The site on this Streptomyces RICIN domain-containing protein is mostly loop, with exposed aromatic rings set among small and polar residues. The chemical problem for a nanobody is to cover those rings while finding hydrogen-bond partners for the backbone around them. All structures and outcomes here are computed, and none comes from an assay.

Target: MQHGRTRQRSRHRRPRRQLNRNSAKCADVWYASTADGAAVNSGNCNAGANQQWVPTAVGSNYELVNVNSGKCLQISGASTADGAVAVQSTCTGASHQLWTKTAVIGGYVTFTNINSGKCLEVAGASTANGAALDQASCSAGTNQQWMIV

Starting nanobody: QVQLVESGGGLVQAGGSLRLSCAASGRTSSIYVVGWFRQAPGKEREFVAAIVWNSGLTYYADSVKGRFTISRDNAKNTVYLQMNSLKPEDTAVYYCAAAREGKVGPDPGGFDYWGQGTQVTVSS

The predicted pose of the binder on its target:
Amino acid sequence: MQHGRTRQRSRHRRPRRQLNRNSAKCADVWYASTADGAAVNSGNCNAGANQQWVPTAVGSNYELVNVNSGKCLQISGASTADGAVAVQSTCTGASHQLWTKTAVIGGYVTFTNINSGKCLEVAGASTANGAALDQASCSAGTNQQWMIV
Amino acid sequence: QVQLVESGGGLVQAGGSLRLSCAASGRTSSIYVVGWFRQAPGKEREFVAAIVWNSGLTYYADSVKGRFTISRDNAKNTVYLQMNSLKPEDTAVYYCAAAREGKVGPDPGGFDYWGQGTQVTVSS
């Protein structure tokens, strides 16, 4: 009987990727960049650490910390505009790096940015590999709904 | 400061295969990612595939996933695009491009260095 070894080999099977309900693609720091300002896009789901995000509690809110870079999901420039893009950056605790998680039906959640009050989405409800993630006014759109897988 | 030279384009029947090569020279230590883009007449240049230089992590456009494979030969500073099960819709000029680490994404505007392009024509 092989106790412990199989469990350690399956450590990376923990759900950590953020799958978009509309596209079935994952939030991906493109090309596995570790740079501040690197784009976060909708990418075909894979095992890469650049698609893995750890929700880390900050009070009643969350940081979304990328496993590859150790950096936080944020809205670029702390913008409050619709269409402002998501990027990674060094975690600072600032409100544009903080998210409220709200459950929706089917095991999905929305992420609402504390700074803007807007929801994380795949821009334009695109299903294309490489589509931008941005923020927009919260809606019932499935492109704004995410599941950890 | 980085030069990219494509080869391997040509005419092929639908269902056939081609392998494109992109040979990199110059300050290749600055390269973070190499990508292939293509442009058909009357269309915008579109992303095809990319490989992160040191890690080998690969990305594919949905239209080519499962048919195309990008790879790198560590000894030759060369990136390959193996194109199988070719379709007339794959007809385009194919460009090799490279970028330094930073804010580069799938968009062609983030790539610093470009090859001259090589024509791929897939006949029905």

Numbering is sequential along each chain, not an antibody scheme. At the start, the binder's Tyr32, Val33, Ala50, Val52, Tyr59, Val104 and Phe111 surround target Tyr31. Binder Tyr59 and Pro106 rest against target Trp30, and framework Asp62 forms a salt bridge with target Lys25.

Introduce S55M and K103L, and the result is a predicted improvement in binding. In CDR2, Ser55 has no lasting contact, whereas Met55 reaches target Ala32. In CDR3, Leu103 lies against target Gly37 as lysine did, but without the charge. Binder Lys65 also meets target Asn44, while binder Tyr32 leaves target Ser33. Greasy side chains plausibly suit these small residues, though neither substitution can take sole credit. Both are carried forward.

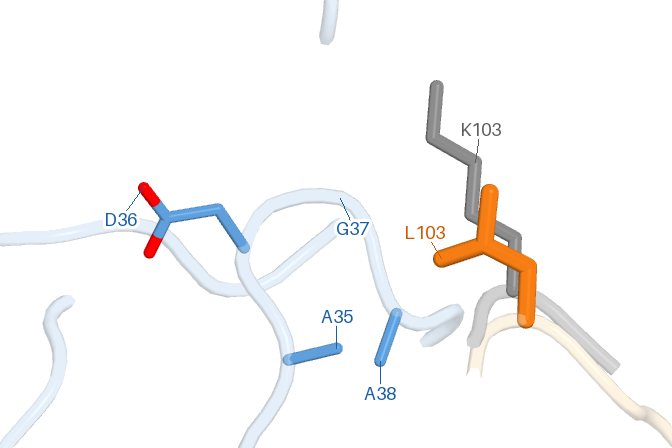
K103L beside target Ala35, Asp36, Gly37 and Ala38, with the old side chain gray, the new one orange and the target blue, as in all close-ups. The close-ups each come from a single predicted structure, whose polar contacts are dashed; only those that persist from model to model count as bonds in the text.

With M55T and V104Y, predicted affinity drops sharply. The shorter Thr55 loses target Ala32, and Tyr104 in CDR3 gives up valine's hold on target Tyr31 without finding another. Either loss could matter, and both substitutions are dropped.

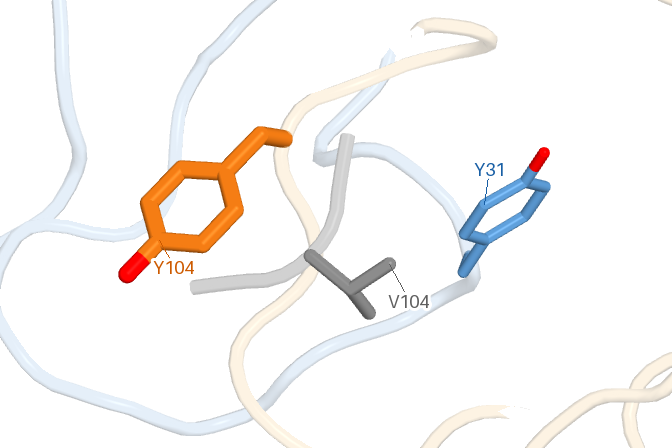
V104Y beside target Tyr31.

Set against the best design so far, the V33I and L57I variant is predicted to be far inferior. Ile33 in CDR1 still touches target Tyr31, and Ile57 in CDR2 settles on target Gly48, which leucine only grazed. Binder Asp62 gains a hydrogen bond to target Asn44, but binder Tyr32 stops packing against target Tyr31. Even modest changes of shape may disturb the fit around that ring.

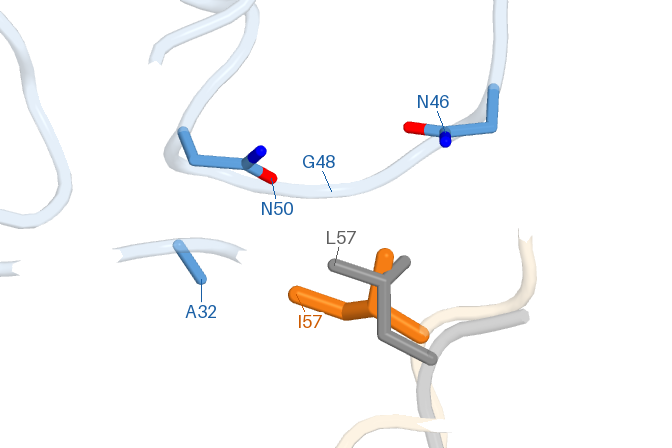
L57I near target Ala32, Asn46, Gly48 and Asn50.

The consequence of P106V is greatly weakened binding in the model. This CDR3 proline touches target Trp30, Asn41 and Gly130, and valine keeps only Trp30. Proline's ring probably supplies both a compact surface and a constraint on the loop.

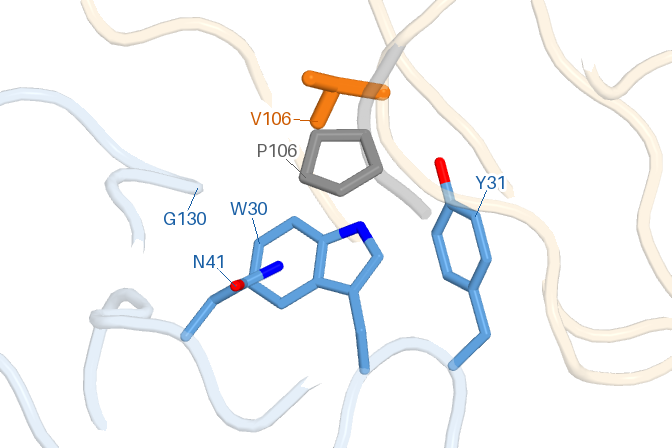
P106V among target Trp30, Tyr31, Asn41 and Gly130.

Combining L103Y with P106D brings a steep decline in predicted binding. The complex no longer has a reliable pose, so new contacts cannot be read. A bulky ring replaces the leucine on target Gly37, and a charge replaces the proline on target Trp30. The latter seems a poor match, but the effects are not separated.

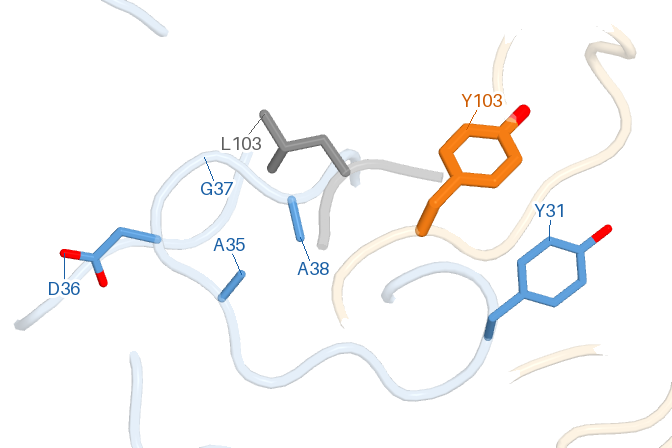
L103Y overlaid on the earlier pose, near target Tyr31 and Ala35 to Ala38.

For Y59T, computed affinity is far lower, and the binder's placement becomes uncertain. Tyr59 in CDR2 hydrogen-bonds to target Asp28, Asn50 and the Tyr31 backbone while lying against Asp28, Trp30 and Tyr31. Threonine keeps a hydroxyl but presumably lacks the reach and flat face to do both jobs.

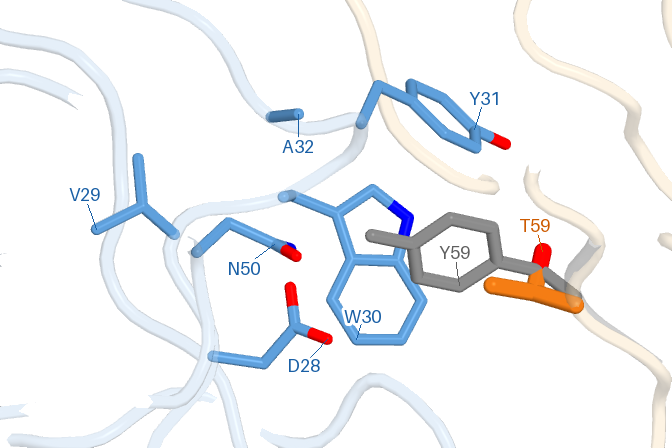
Y59T overlaid on the earlier pose, with target Asp28 to Ala32 and Asn50.

The Y32S and F111R variant is predicted to bind much less well than the best design so far, with no trustworthy pose. Both original rings, in CDR1 and CDR3, touch target Tyr31, and binder Tyr32 also hydrogen-bonds to the backbone of target Tyr31 and Ala32. A short polar residue and a charged one are unlikely to replace that cover.

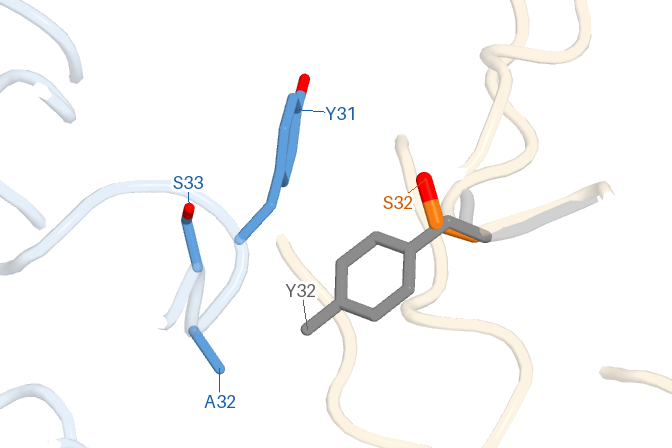
Y32S overlaid on the earlier pose, beside target Tyr31, Ala32 and Ser33.

G105N results in much weaker predicted binding and an unsettled complex. Gly105 in CDR3 only brushes target Trp30 and Tyr31, so its side of the interface looks unimportant from contacts alone. The loop may need glycine's backbone freedom, or there may be no room for a side chain.

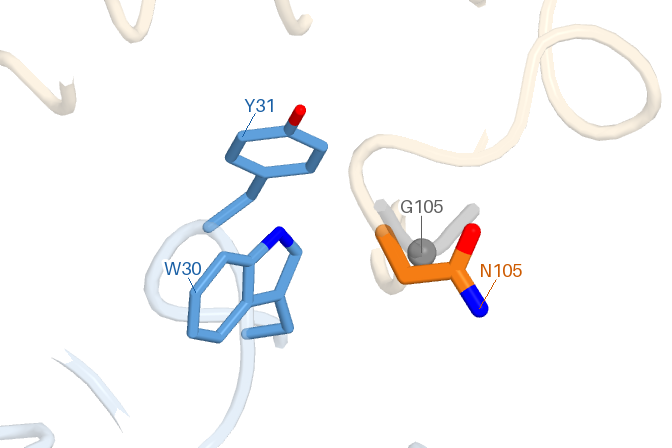
G105N overlaid on the earlier pose, beside target Trp30 and Tyr31.

Bring in V34T and R100K, and predicted binding improves. Neither position, in CDR1 and CDR3 respectively, holds a contact with the target before or after, so the contacts do not explain the gain. An indirect effect on the loops is possible. Both substitutions join the best design so far.

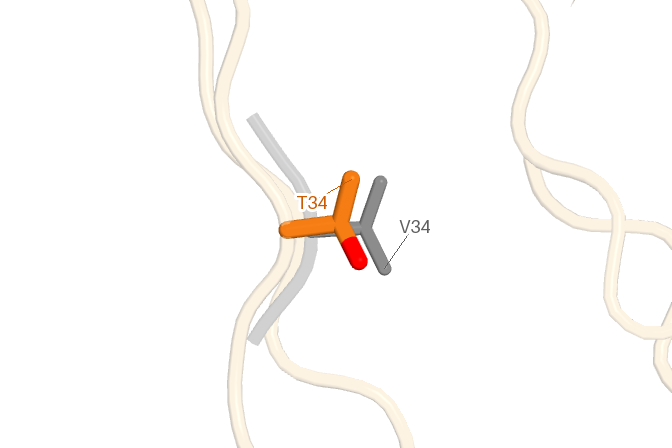
V34T, with no target residue close enough to be drawn.

With Y32W and G105T, modelled affinity falls a long way, and no dependable pose emerges. Tryptophan stays aromatic but lacks the hydroxyl that binder Tyr32 offers the target backbone. Threonine puts a branched side chain where glycine passes target Trp30 and Tyr31. Either could be responsible.

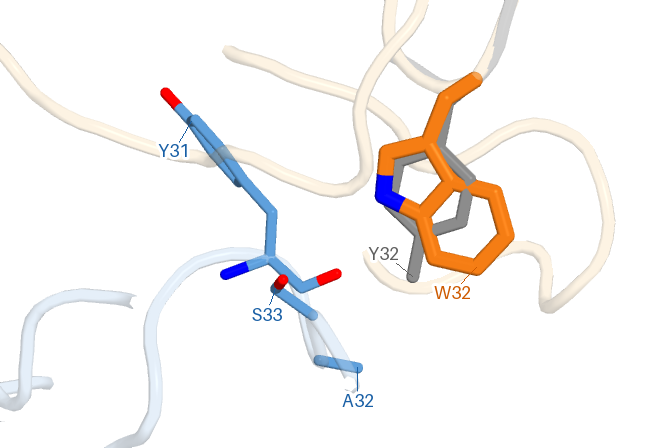
Y32W overlaid on the earlier pose, beside target Tyr31, Ala32 and Ser33.

Compared with the best design so far, the V33S and G105L variant is far inferior in predicted binding, and its pose is unresolved. Serine removes the greasy surface that binder Val33 presents to target Tyr31, while leucine adds bulk at the glycine. This pairing cannot show what Ser33 does alone.

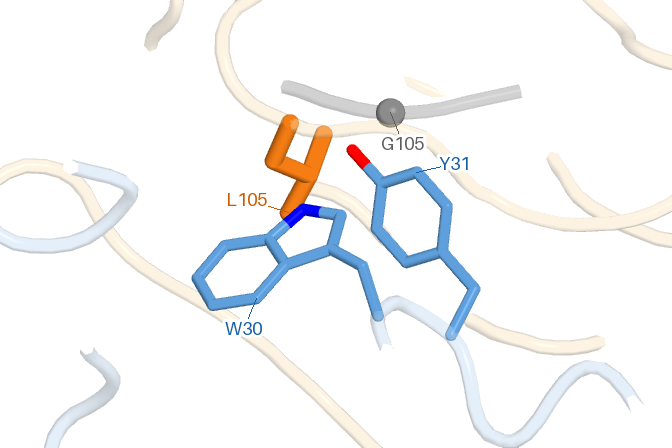
G105L overlaid on the earlier pose, beside target Trp30 and Tyr31.

The predicted consequence of G105Y is severely weakened binding. Where glycine skimmed target Trp30 and Tyr31, tyrosine finds no steady partner, and a new contact between binder Leu57 and target Gly48 does not compensate. Polar, greasy and aromatic replacements have all accompanied losses here, suggesting that the trouble is having a side chain at all.

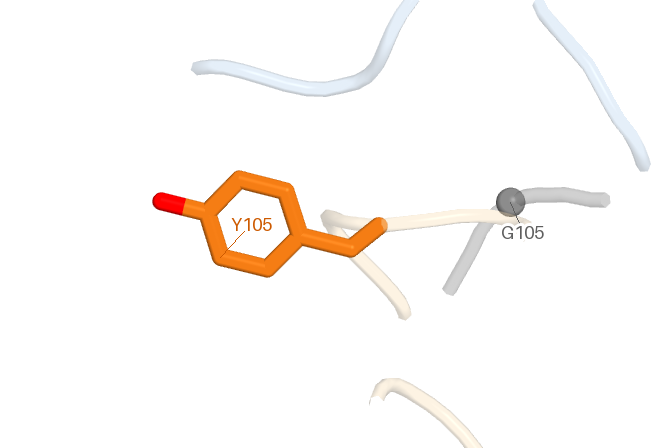
G105Y with the old binder overlaid on the new pose, and no target residue close enough to be drawn.

Introducing Y32F and T34M gives a large predicted decline, leaving the binding geometry in doubt. Phenylalanine keeps the ring but cannot make binder Tyr32's hydrogen bonds to the target backbone. That is a likely cost, although methionine, replacing a threonine that makes no target contact, could also disturb CDR1.

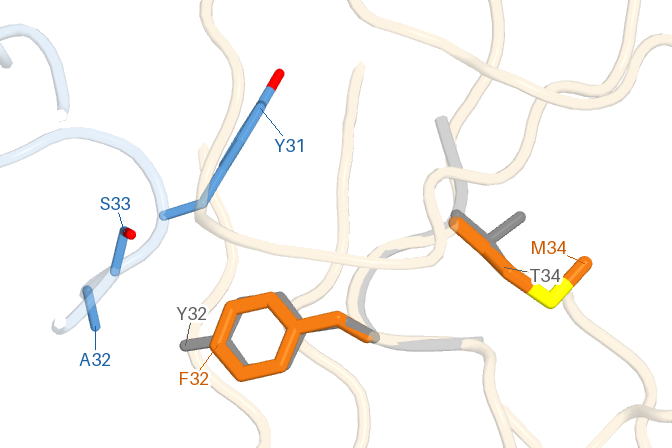
Y32F and T34M overlaid on the earlier pose, with target Tyr31, Ala32 and Ser33.

For V52F with L57Y, expected affinity is sharply down, with no convincing pose. In CDR2, Val52 sits against target Tyr31, while Leu57 lightly touches target Ala32, Gly48 and Asn50. Two larger rings may overcrowd this area.

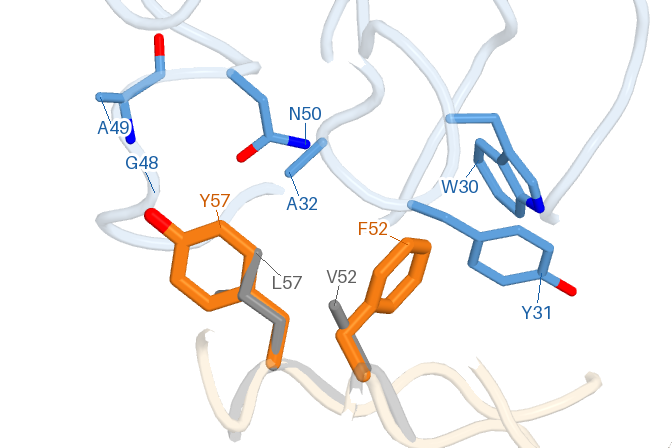
L57Y and V52F overlaid on the earlier pose, near target Trp30 to Ala32 and Gly48 to Asn50.

The V52K variant is predicted to bind far worse than the best design so far, and it too cannot be placed reliably. A long, charged side chain replaces the valine against target Tyr31. Together with the phenylalanine variant, this suggests a position suited to something compact and nonpolar.

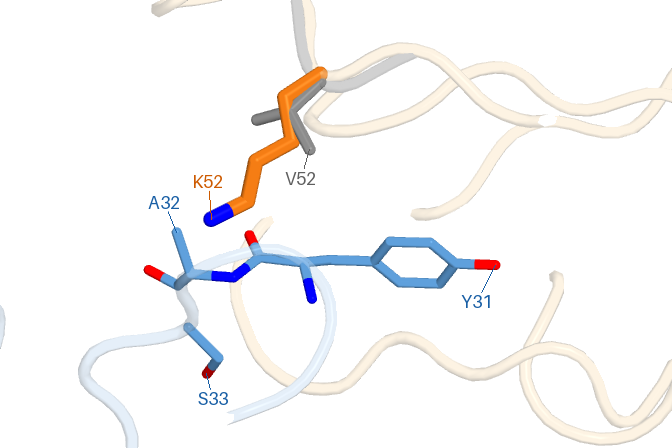
V52K overlaid on the earlier pose, beside target Tyr31, Ala32 and Ser33.

V104Y on its own results in strengthened predicted binding, and it is kept. Tyr104 gives up valine's contact with target Tyr31 and only grazes target Ala39, so the benefit probably comes from rearrangement. Binder Phe47 now meets target Trp30, Leu57 meets target Tyr31, and Leu103 meets target Ala38. In exchange, binder Lys65 leaves target Asn44, and Glu101 loses its hydrogen bonds to target Thr34. The earlier loss with V104Y may therefore reflect M55T, although that variant also lacked V34T and R100K.

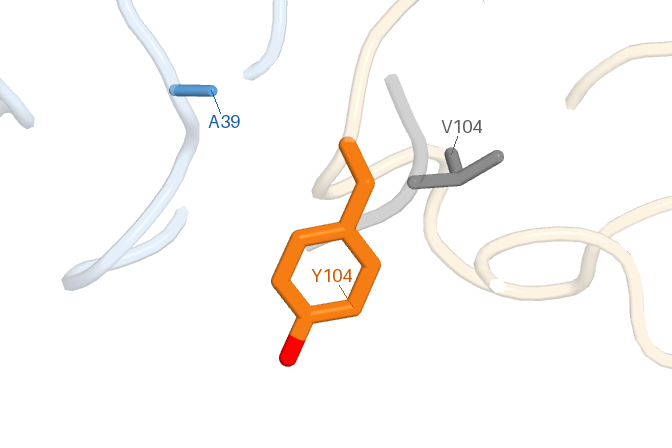
V104Y with the old binder overlaid on the new pose, near target Ala39.

The best design overall carries V34T, S55M, R100K, K103L and V104Y. It is predicted to bind far better than the start, with a confidently modelled interface.

Final nanobody: QVQLVESGGGLVQAGGSLRLSCAASGRTSSIYVTGWFRQAPGKEREFVAAIVWNMGLTYYADSVKGRFTISRDNAKNTVYLQMNSLKPEDTAVYYCAAAKEGLYGPDPGGFDYWGQGTQVTVSS

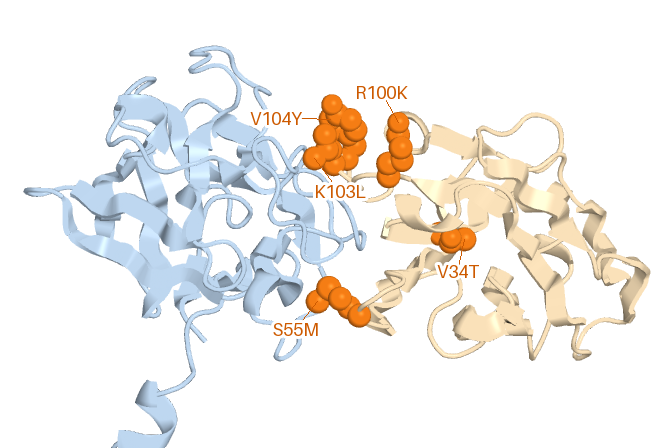
The final complex, with the target pale blue, the binder pale orange and the side chains that differ from the start as orange spheres.

The predictions favor a binder that encloses target Tyr31 and covers Trp30. Binder Tyr59 contributes a ring and hydrogen bonds, and Tyr32 appears to do likewise, though it was never changed alone. Compact nonpolar residues at binder positions 33, 50 and 52, with Leu57, complete the enclosure, while Phe47 and Pro106 lie against target Trp30. At the edges, the favored design places Met55 on target Ala32 and Leu103 on target Ala38, and keeps Asp62 paired with target Lys25. It also has Thr34, Lys100 and Tyr104, whose contributions seem indirect.

In CDR3, the predictions favor keeping Pro106 and Gly105, whose backbone hydrogen-bonds to target Tyr31 in the final model. They argue against a side chain at binder position 105, bulk or charge at 52, and a short replacement for Tyr59.